# Nanobody variants against quinol monooxygenase YgiN

The target was the quinol monooxygenase YgiN from Actinomycetes: MRPVTVVLLLRARPGSEDRLRTALEGMIEPSLDEPGCLAYQPYVDPNRPDRMAVYEEWRDEEALREHWRTPYFRHVAAVLPGILAEPMVLRRLVPADEGG

The starting nanobody, numbered sequentially along its chain, was: EVQLVESGGGVVQPGGSLRLSCAASGFTLSLYQMSWVRQAPGKGPEWVSSIYSVDQIKMYADSVKGRFTISRDNSKNTLYLQMNSLRPEDTALYYCARDFDTSTARPNKSSQGTLVTVSS

Folding the sequences together gives this model.
């Protein structure tokens, strides 16, 4: 079983900063209730309120795929393109100490 | 090793259509941010479109919205760009990239590209 770490960097359009924050924060409780979710935490840059990051950790790839099938994820995924000023940066990472 | 191979470029008239393909190997395409980027002669790279781990998150540059559609076929590990209503200003070398960061304009991995020329 190999954990999947995902880091997202997001930037809201001017005037949509609250929409972005609300969309990502609304996913905290339902994501953490998923059996395969190890972590889900949005962050706001205190000096740049239009910018957010999300830290996610999933038990394995299947857990992450199940997350993508949830209705709350699909809702946020559908509205997010209208909220973002630029393409979201998504990085899939592995723990450094588990490489070998 | 990670590889990206584009195809589908060519010469078309204004108003025409083309479909670009990007075959990926060495990684599972659906697990990454994938992007189309173009570079016109004498200009820097310009982000065109991105698709994320789920098909519902697709983004487009304002200059191509409504005309271009990004998609992928996970069973073929292939990324696509459907380009309709092409204009002369769409002329560029098009390439796909994994993990493209618009703030740095540097892809982590990219390909040789495929040339699209829109002219009468």
């Amino acid at each position: 079983m190999r954990p999947v770490t995902v880091v997202l960097l997001l930037r809201a359009r001017p005037g949509s900063e609250d929409r972005l924050r609300t969309a990502l924060e609304g996913m905290i409780e339902p994501s953490l209730d998923e059996p395969g979710c190890l972590a889900y935490q949005p962050y706001v840059d205190p000096n740049r309120p239009d910018r957010m990051a999300v830290y996610e950790e999933w038990r394995d790839e299947e857990a992450l795929r199940e997350h993508w099938r949830t209705p709350y994820f699909r809702h946020v995924a559908a509205v997010l393109p209208g909220i973002l000023a630029e393409p979201m940066v998504l990085r899939r990472l592995v723990p450094a100490d588990e490489g070998g | 090793e990670v590889q990206l191979v584009e195809s589908g470029g060519g010469v078309v008239q204004p108003g025409g259509s083309l479909r670009l393909s990007c075959a990926a190997s060495g990684f599972t395409l659906s697990l990454y941010q994938m992007s189309w980027v173009r570079q016109a002669p004498g200009k820097g790279p310009e982000w065109v479109s991105s698709i994320y781990s789920v098909d519902q998150i697709k983004m487009y540059a304002d200059s191509v919205k409504g005309r271009f559609t990004i998609s992928r076929d996970n069973s073929k590990n292939t990324l696509y760009l459907q380009m309709n209503s092409l204009r002369p200003e769409d002329t560029a070398l098009y390439y796909c990239a994994r993990d493209f960061d618009t703030s740095t304009a540097r892809p982590n991995k990219s390909s040789q590209g495929t040339l699209v020329t829109v002219s009468s």

Every structure and outcome here came from computation, and none was measured by experiment.

## The binder's CDR3 and the target around Pro87

Our first variant changed binder threonine 102 to proline. The threonine had rested against the target's Pro87. The predicted verdict was improved binding, and this variant became the incumbent, the best design so far. Pro102 kept that contact and added target Glu86, which binder Met59 released. Binder Phe100 also reached Pro87, and binder Asp62 formed a salt bridge with target Arg13. Proline restricts the backbone, so it may have steadied the loop in a useful shape.

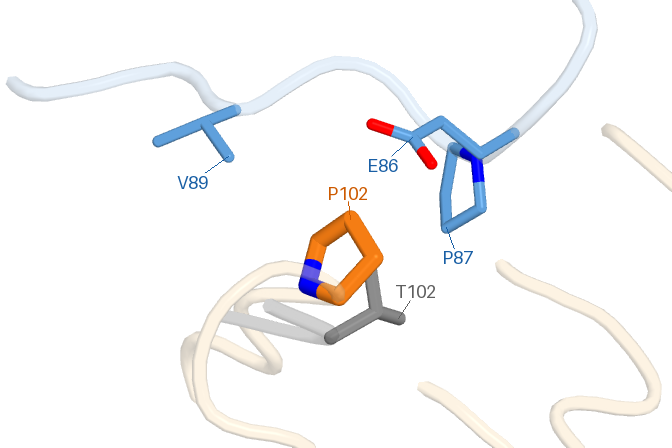
Binder threonine 102 (gray) to proline (orange), with target Glu86, Pro87 and Val89 in blue. Here and below, any dashes link polar atoms that lie close in one sampled model; the text follows the consensus of the predictions, so the two can differ.

Next door, binder aspartate 101, which lay against target Val89, went to tyrosine. In the model, this variant looked like a worse binder than the incumbent, so the aspartate stayed. Yet the tyrosine touched both Val89 and target Arg91, and binder Asp99 made a salt bridge to that arginine. The contacts did not explain the loss.

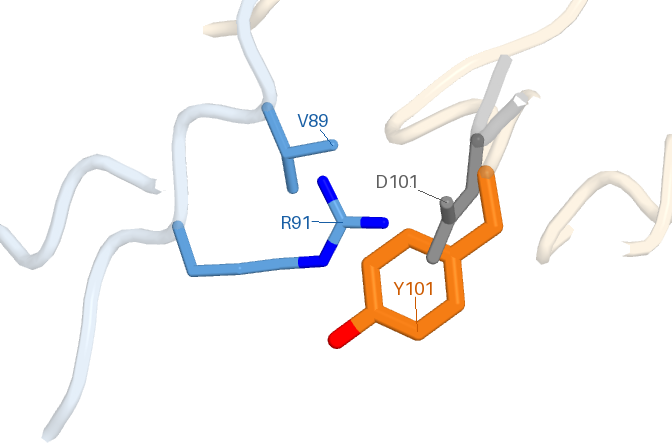
Binder aspartate 101 to tyrosine, beside target Val89 and Arg91.

## The CDR2 region and the target's loop

Then came binder aspartate 55 to glutamine, at a position with no steady target contact. As far as predicted binding went, the change was neutral, and it was not kept. The glutamine found no lasting partner either, although binder Met59 regained target Glu86. The negative charge here probably mattered little.

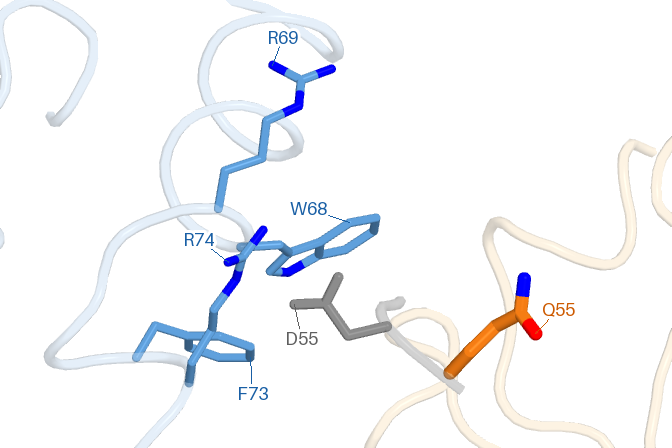
Binder aspartate 55 to glutamine, with target Trp68, Arg69, Phe73 and Arg74.

Binder tyrosine 52 to lysine replaced a residue that hydrogen-bonded to the backbone of target Met88 and sat against both Met88 and Leu90. The computed verdict was sharply reduced binding. The variant could not be placed reliably on the target. A flexible, charged lysine was probably a poor substitute for a ring that covered two hydrophobic side chains.

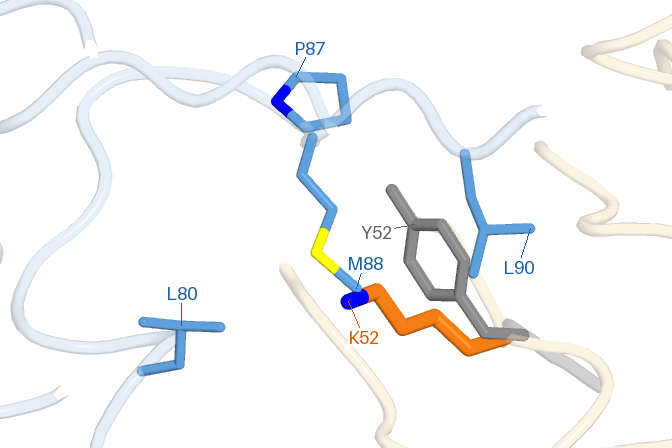
Binder tyrosine 52 to lysine, laid onto the incumbent's pose, with target Leu80, Pro87, Met88 and Leu90.

The next variant took binder methionine 59 to tyrosine. The methionine had nestled against target Leu84 and Pro87. This looked like a far worse binder than the incumbent in the prediction, and no trustworthy arrangement of the complex emerged. Perhaps the site suited a slender, flexible chain better than a rigid ring.

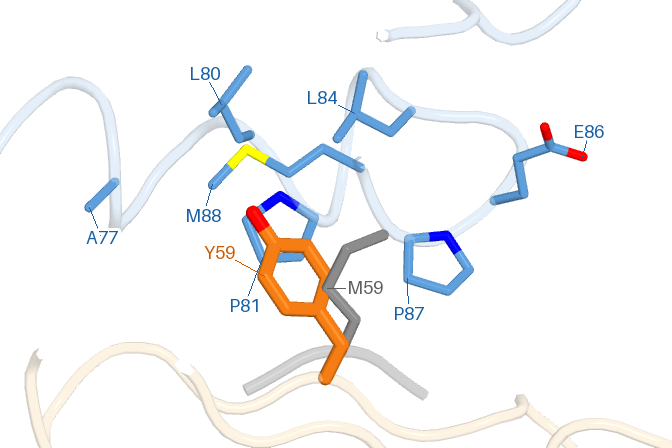
Binder methionine 59 to tyrosine, among target residues including Pro81, Leu84 and Pro87.

## CDR3 beside the target's Arg91

Two binder changes came together here, aspartate 99 to lysine and phenylalanine 100 to tyrosine. Asp99 had touched target Arg91 and made a backbone hydrogen bond to it, while Phe100 leaned on target Pro87. For modelled binding, the pair was highly detrimental, and the binder's position became uncertain. Repulsion between the lysine and Arg91 was a plausible cause, but this variant could not separate the two changes.

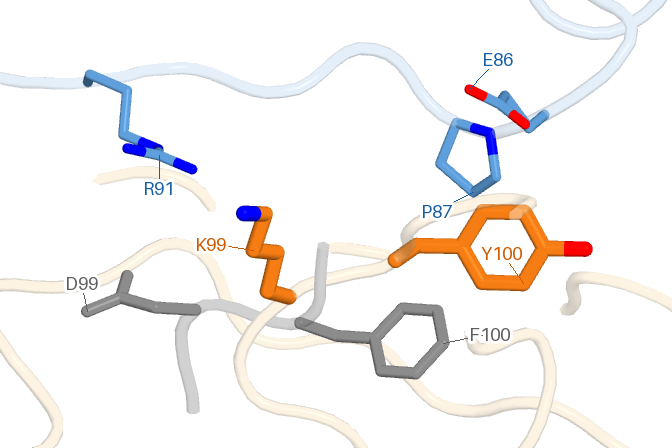
Binder aspartate 99 to lysine and phenylalanine 100 to tyrosine, with target Glu86, Pro87 and Arg91.

## The target's helices and adjoining loop

Binder valine 54 to threonine exchanged a methyl group for a hydroxyl, where the valine met target Trp68 and Phe73. The predicted verdict was greatly improved binding, making this the new incumbent. Thr54 kept both aromatic partners, and binder Gln56 gained a contact with Phe73. A similar shape with a polar edge may have suited the site, though the contacts hardly accounted for so large a gain.

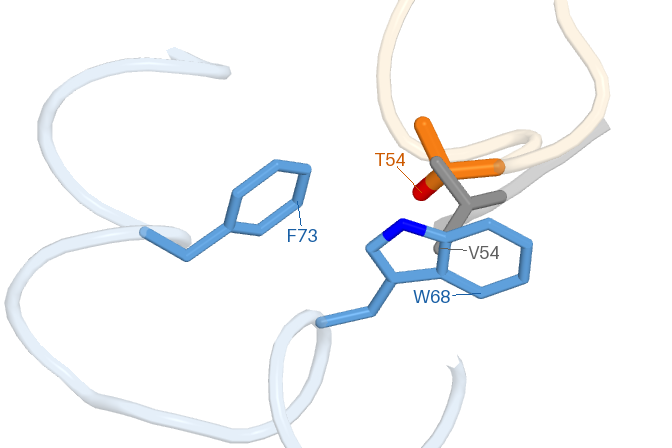
Binder valine 54 to threonine, beside target Trp68 and Phe73.

On that background, binder tyrosine 52 went to valine and methionine 59 to tryptophan. The tyrosine had held target Met88 and Leu90, and the methionine by now touched target Pro81, Leu84 and Pro87. The modelled variant looked like a much worse binder than the incumbent.

Val52 kept both neighbors but lost the hydrogen bond to the Met88 backbone, while Trp59 met target Leu84, Pro87 and Met88. Binder Gln56 lost its hold on target Trp68 and Phe73, and binder Phe100 left Pro87, although binder Leu31 picked up target Glu61. The missing bond, the added bulk or both could have been responsible.

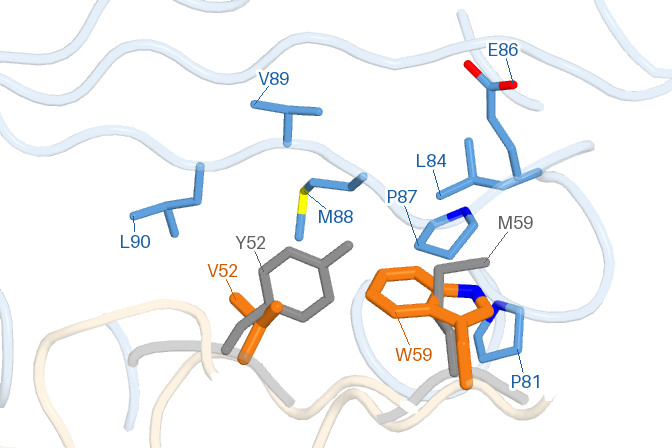
Binder tyrosine 52 to valine and methionine 59 to tryptophan, with target residues including Leu84, Pro87, Met88 and Leu90.

Binder methionine 59 to tyrosine then returned, this time with Thr54 in place and the methionine against target Pro81, Leu84 and Pro87. As far as computed binding went, the change was strongly detrimental. The tyrosine retained those partners, and binder Ile57 reached target Phe73, but binder Gln56 lost Phe73 and binder Phe100 lost Pro87. Both losses had also accompanied tryptophan here, suggesting that a ring at 59 disturbed the fit elsewhere.

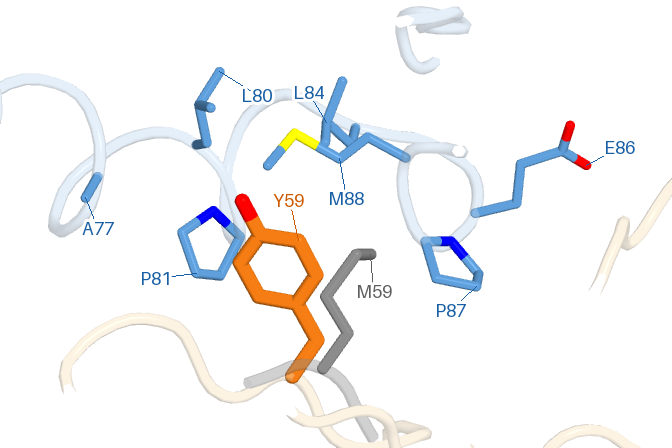
Binder methionine 59 to tyrosine, with target Pro81, Leu84, Pro87 and their neighbors.

## Along the target's strand

Over in CDR1, binder leucine 31, which rested on target Arg92, went to aspartate. The verdict was essentially unchanged predicted binding, and the leucine stayed. The aspartate only grazed Arg92, with no salt bridge despite their opposite charges. The leucine's contact had apparently contributed little.

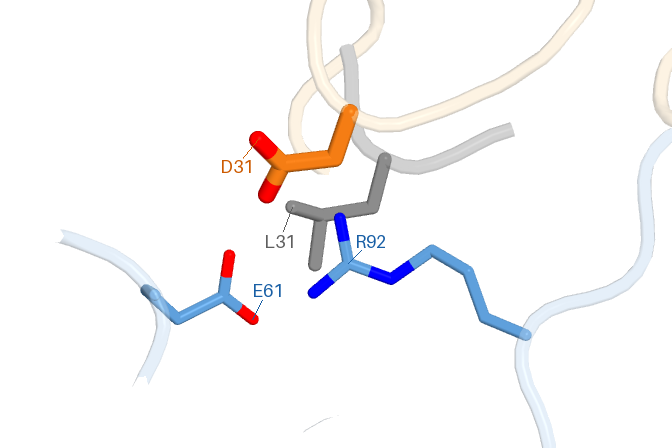
Binder leucine 31 to aspartate, with target Glu61 and Arg92.

Next was binder aspartate 99 to tyrosine. In this incumbent, the aspartate lay against target Arg91, with both a salt bridge and a backbone hydrogen bond. The variant looked like a weaker binder in the model. Tyr99 still touched Arg91 but made neither bond. Binder Asp101 lost target Val89, and binder Pro102 traded target Pro87 for Val89. The aspartate had probably helped align the loop with the target's strand.

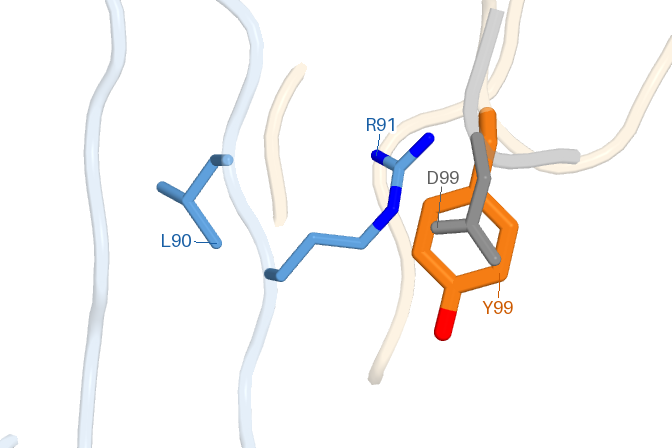
Binder aspartate 99 to tyrosine, beside target Leu90 and Arg91.

Another variant combined binder leucine 31 to glutamine with serine 53 to proline. The leucine had contacted target Arg92, and the serine target Trp68. For predicted binding, the combination was beneficial, and both changes entered the incumbent. Gln31 stayed on Arg92, while Pro53 spanned Trp68 and target Leu90. The proline's added nonpolar contact offered a possible reason, but neither change was tried alone.

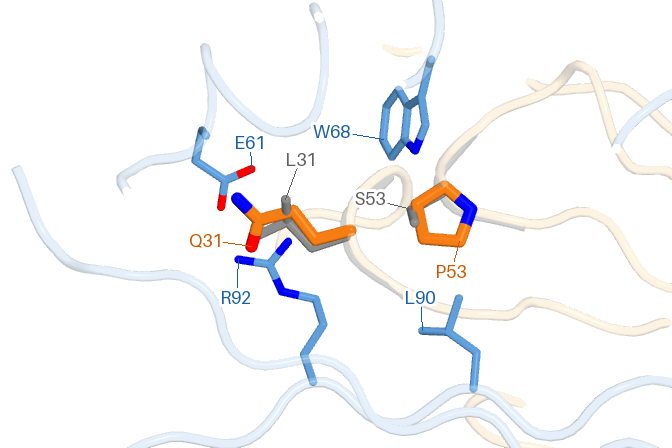
Binder leucine 31 to glutamine and serine 53 to proline, with target Glu61, Trp68, Leu90 and Arg92.

## Around the target's Pro87 and Met88

Binder tyrosine 52 to tryptophan arrived together with phenylalanine 100 to arginine. Tyr52 had bonded to the backbone of target Met88 and covered Met88 and Leu90, while Phe100 lay on target Pro87. The computed verdict was severely reduced binding. With no dependable model of the complex, we could only suspect that the larger ring fitted poorly, that the arginine disfavored a nonpolar surface, or both.

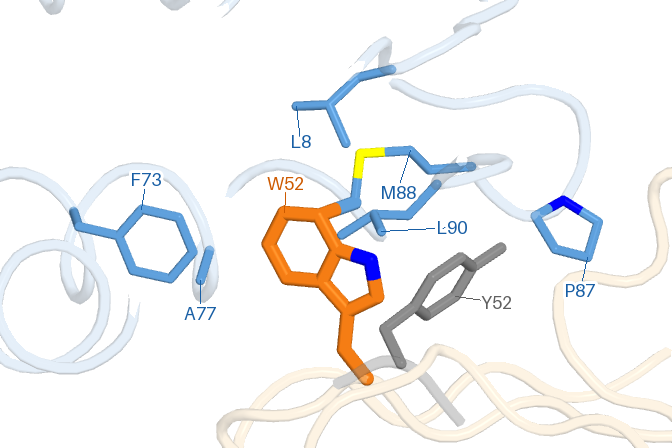
Binder tyrosine 52 to tryptophan, among target residues including Phe73, Met88 and Leu90.

Another pair took binder glutamine 31 to arginine and glutamine 33 to tryptophan. Gln31 had touched target Arg92, and Gln33 had hydrogen-bonded to the backbone of target Met88 and Leu90. By prediction, this looked like a far poorer binder than the incumbent, and it found no convincing placement. A glutamine amide can both donate and accept hydrogen bonds, a role tryptophan probably could not fill. Repulsion between the new arginine and Arg92 may also have contributed.

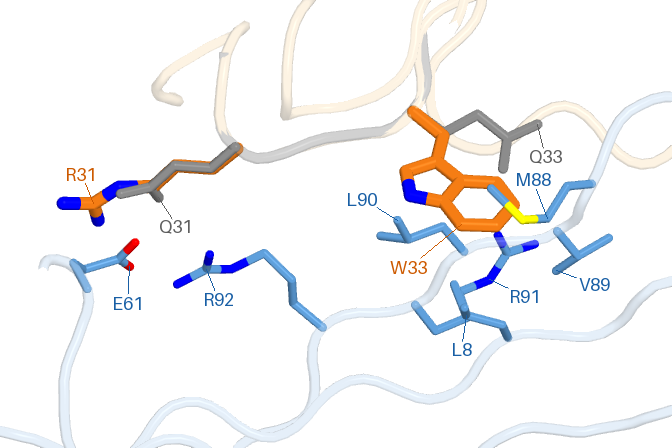
Binder glutamine 31 to arginine and glutamine 33 to tryptophan, laid onto the incumbent's pose, with target residues including Met88, Leu90 and Arg92.

Binder phenylalanine 100 to arginine then appeared alone, replacing the ring that lay on target Pro87. As far as modelled binding went, it was detrimental. The arginine left Pro87 and merely brushed target Arg91, while binder Asp101 and Pro102 lost target Val89 and Glu86, respectively. Binder Met59 traded target Pro81 for Glu86. The ring had probably helped seat CDR3. This loss was smaller than with tryptophan 52 alongside, suggesting that the tryptophan had added harm of its own.

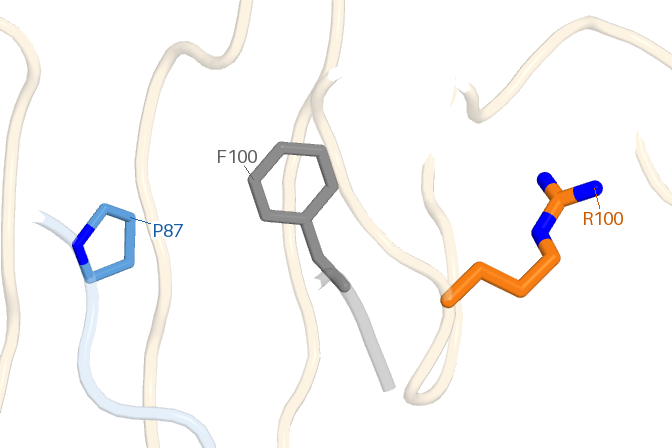
Binder phenylalanine 100 to arginine, with target Pro87.

## The binder's strands flanking CDR2

Binder lysine 58 to arginine altered a side chain that just skimmed target Pro81. The predicted verdict was about the same binding, and the lysine was retained. The arginine made equally faint contact, so exchanging one positive side chain for another probably changed little at the interface.

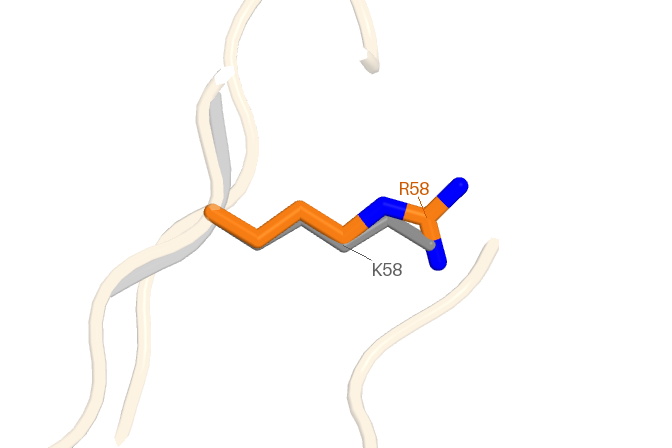
Binder lysine 58 to arginine, with no target residue near enough to draw.

Binder serine 50 to tyrosine put a large ring where a small residue had scarcely reached target Pro87. In the model, the variant looked like a much weaker binder than the incumbent. Tyr50 did settle against Pro87, binder Gln33 gained a hydrogen bond to target Arg91, and binder Ile57 met target Met88. But the binder's Phe100, Asp101 and Pro102 lost the target's Pro87, Val89 and Glu86, respectively. The ring may have crowded CDR3 out of place.

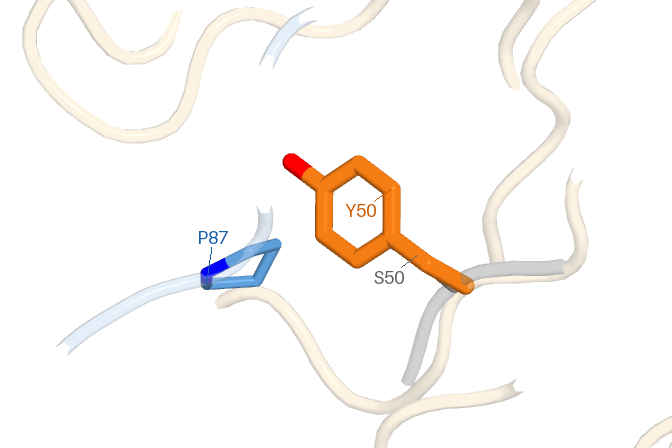
Binder serine 50 to tyrosine, beside target Pro87.

## The whole interface

The best design overall carried threonine 102 to proline, valine 54 to threonine, leucine 31 to glutamine and serine 53 to proline. Its interface was confidently modelled, and it was predicted to bind far better than the start.

Its sequence was: EVQLVESGGGVVQPGGSLRLSCAASGFTLSQYQMSWVRQAPGKGPEWVSSIYPTDQIKMYADSVKGRFTISRDNSKNTLYLQMNSLRPEDTALYYCARDFDPSTARPNKSSQGTLVTVSS

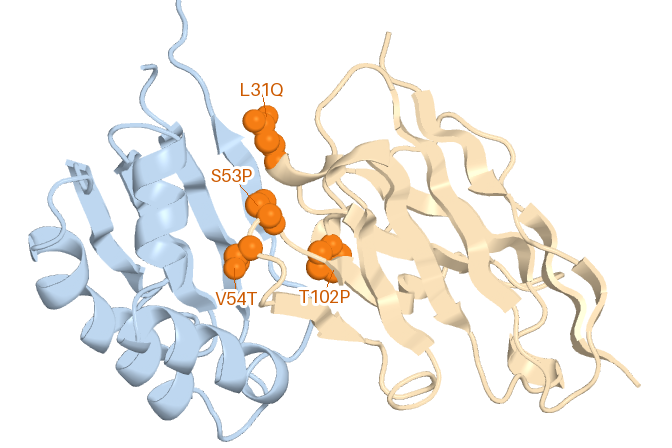
The final complex, with the target in pale blue, the binder in pale orange and the side chains that differ from the start as orange spheres.

So what did this target want? The predictions favored hydrogen bonds to its backbone at Met88 and Leu90, supplied by the binder's Gln33 amide and, at Met88, by Tyr52, whose ring also covered both side chains. Around target Pro87, they favored nonpolar contact from binder Trp47, a flexible Met59, an aromatic Phe100 and a rigid Pro102, with a small serine at 50. Aspartates at binder positions 99 and 101 suited target Arg91 and Val89.

Against target Trp68 and Phe73, the predictions favored a compact, polar threonine at binder position 54, flanked by Pro53 and Gln56. The benefit of Pro53 was seen only together with Gln31. Binder positions 31, 55 and 58 each tolerated a substitution.

The predictions argued against aromatic bulk at binder positions 50, 59, 99 and 101, and against positive charge at 52 or 100. Several of those variants gained a contact in one place while losing others, so each new side chain had to be judged by its effect on the whole interface.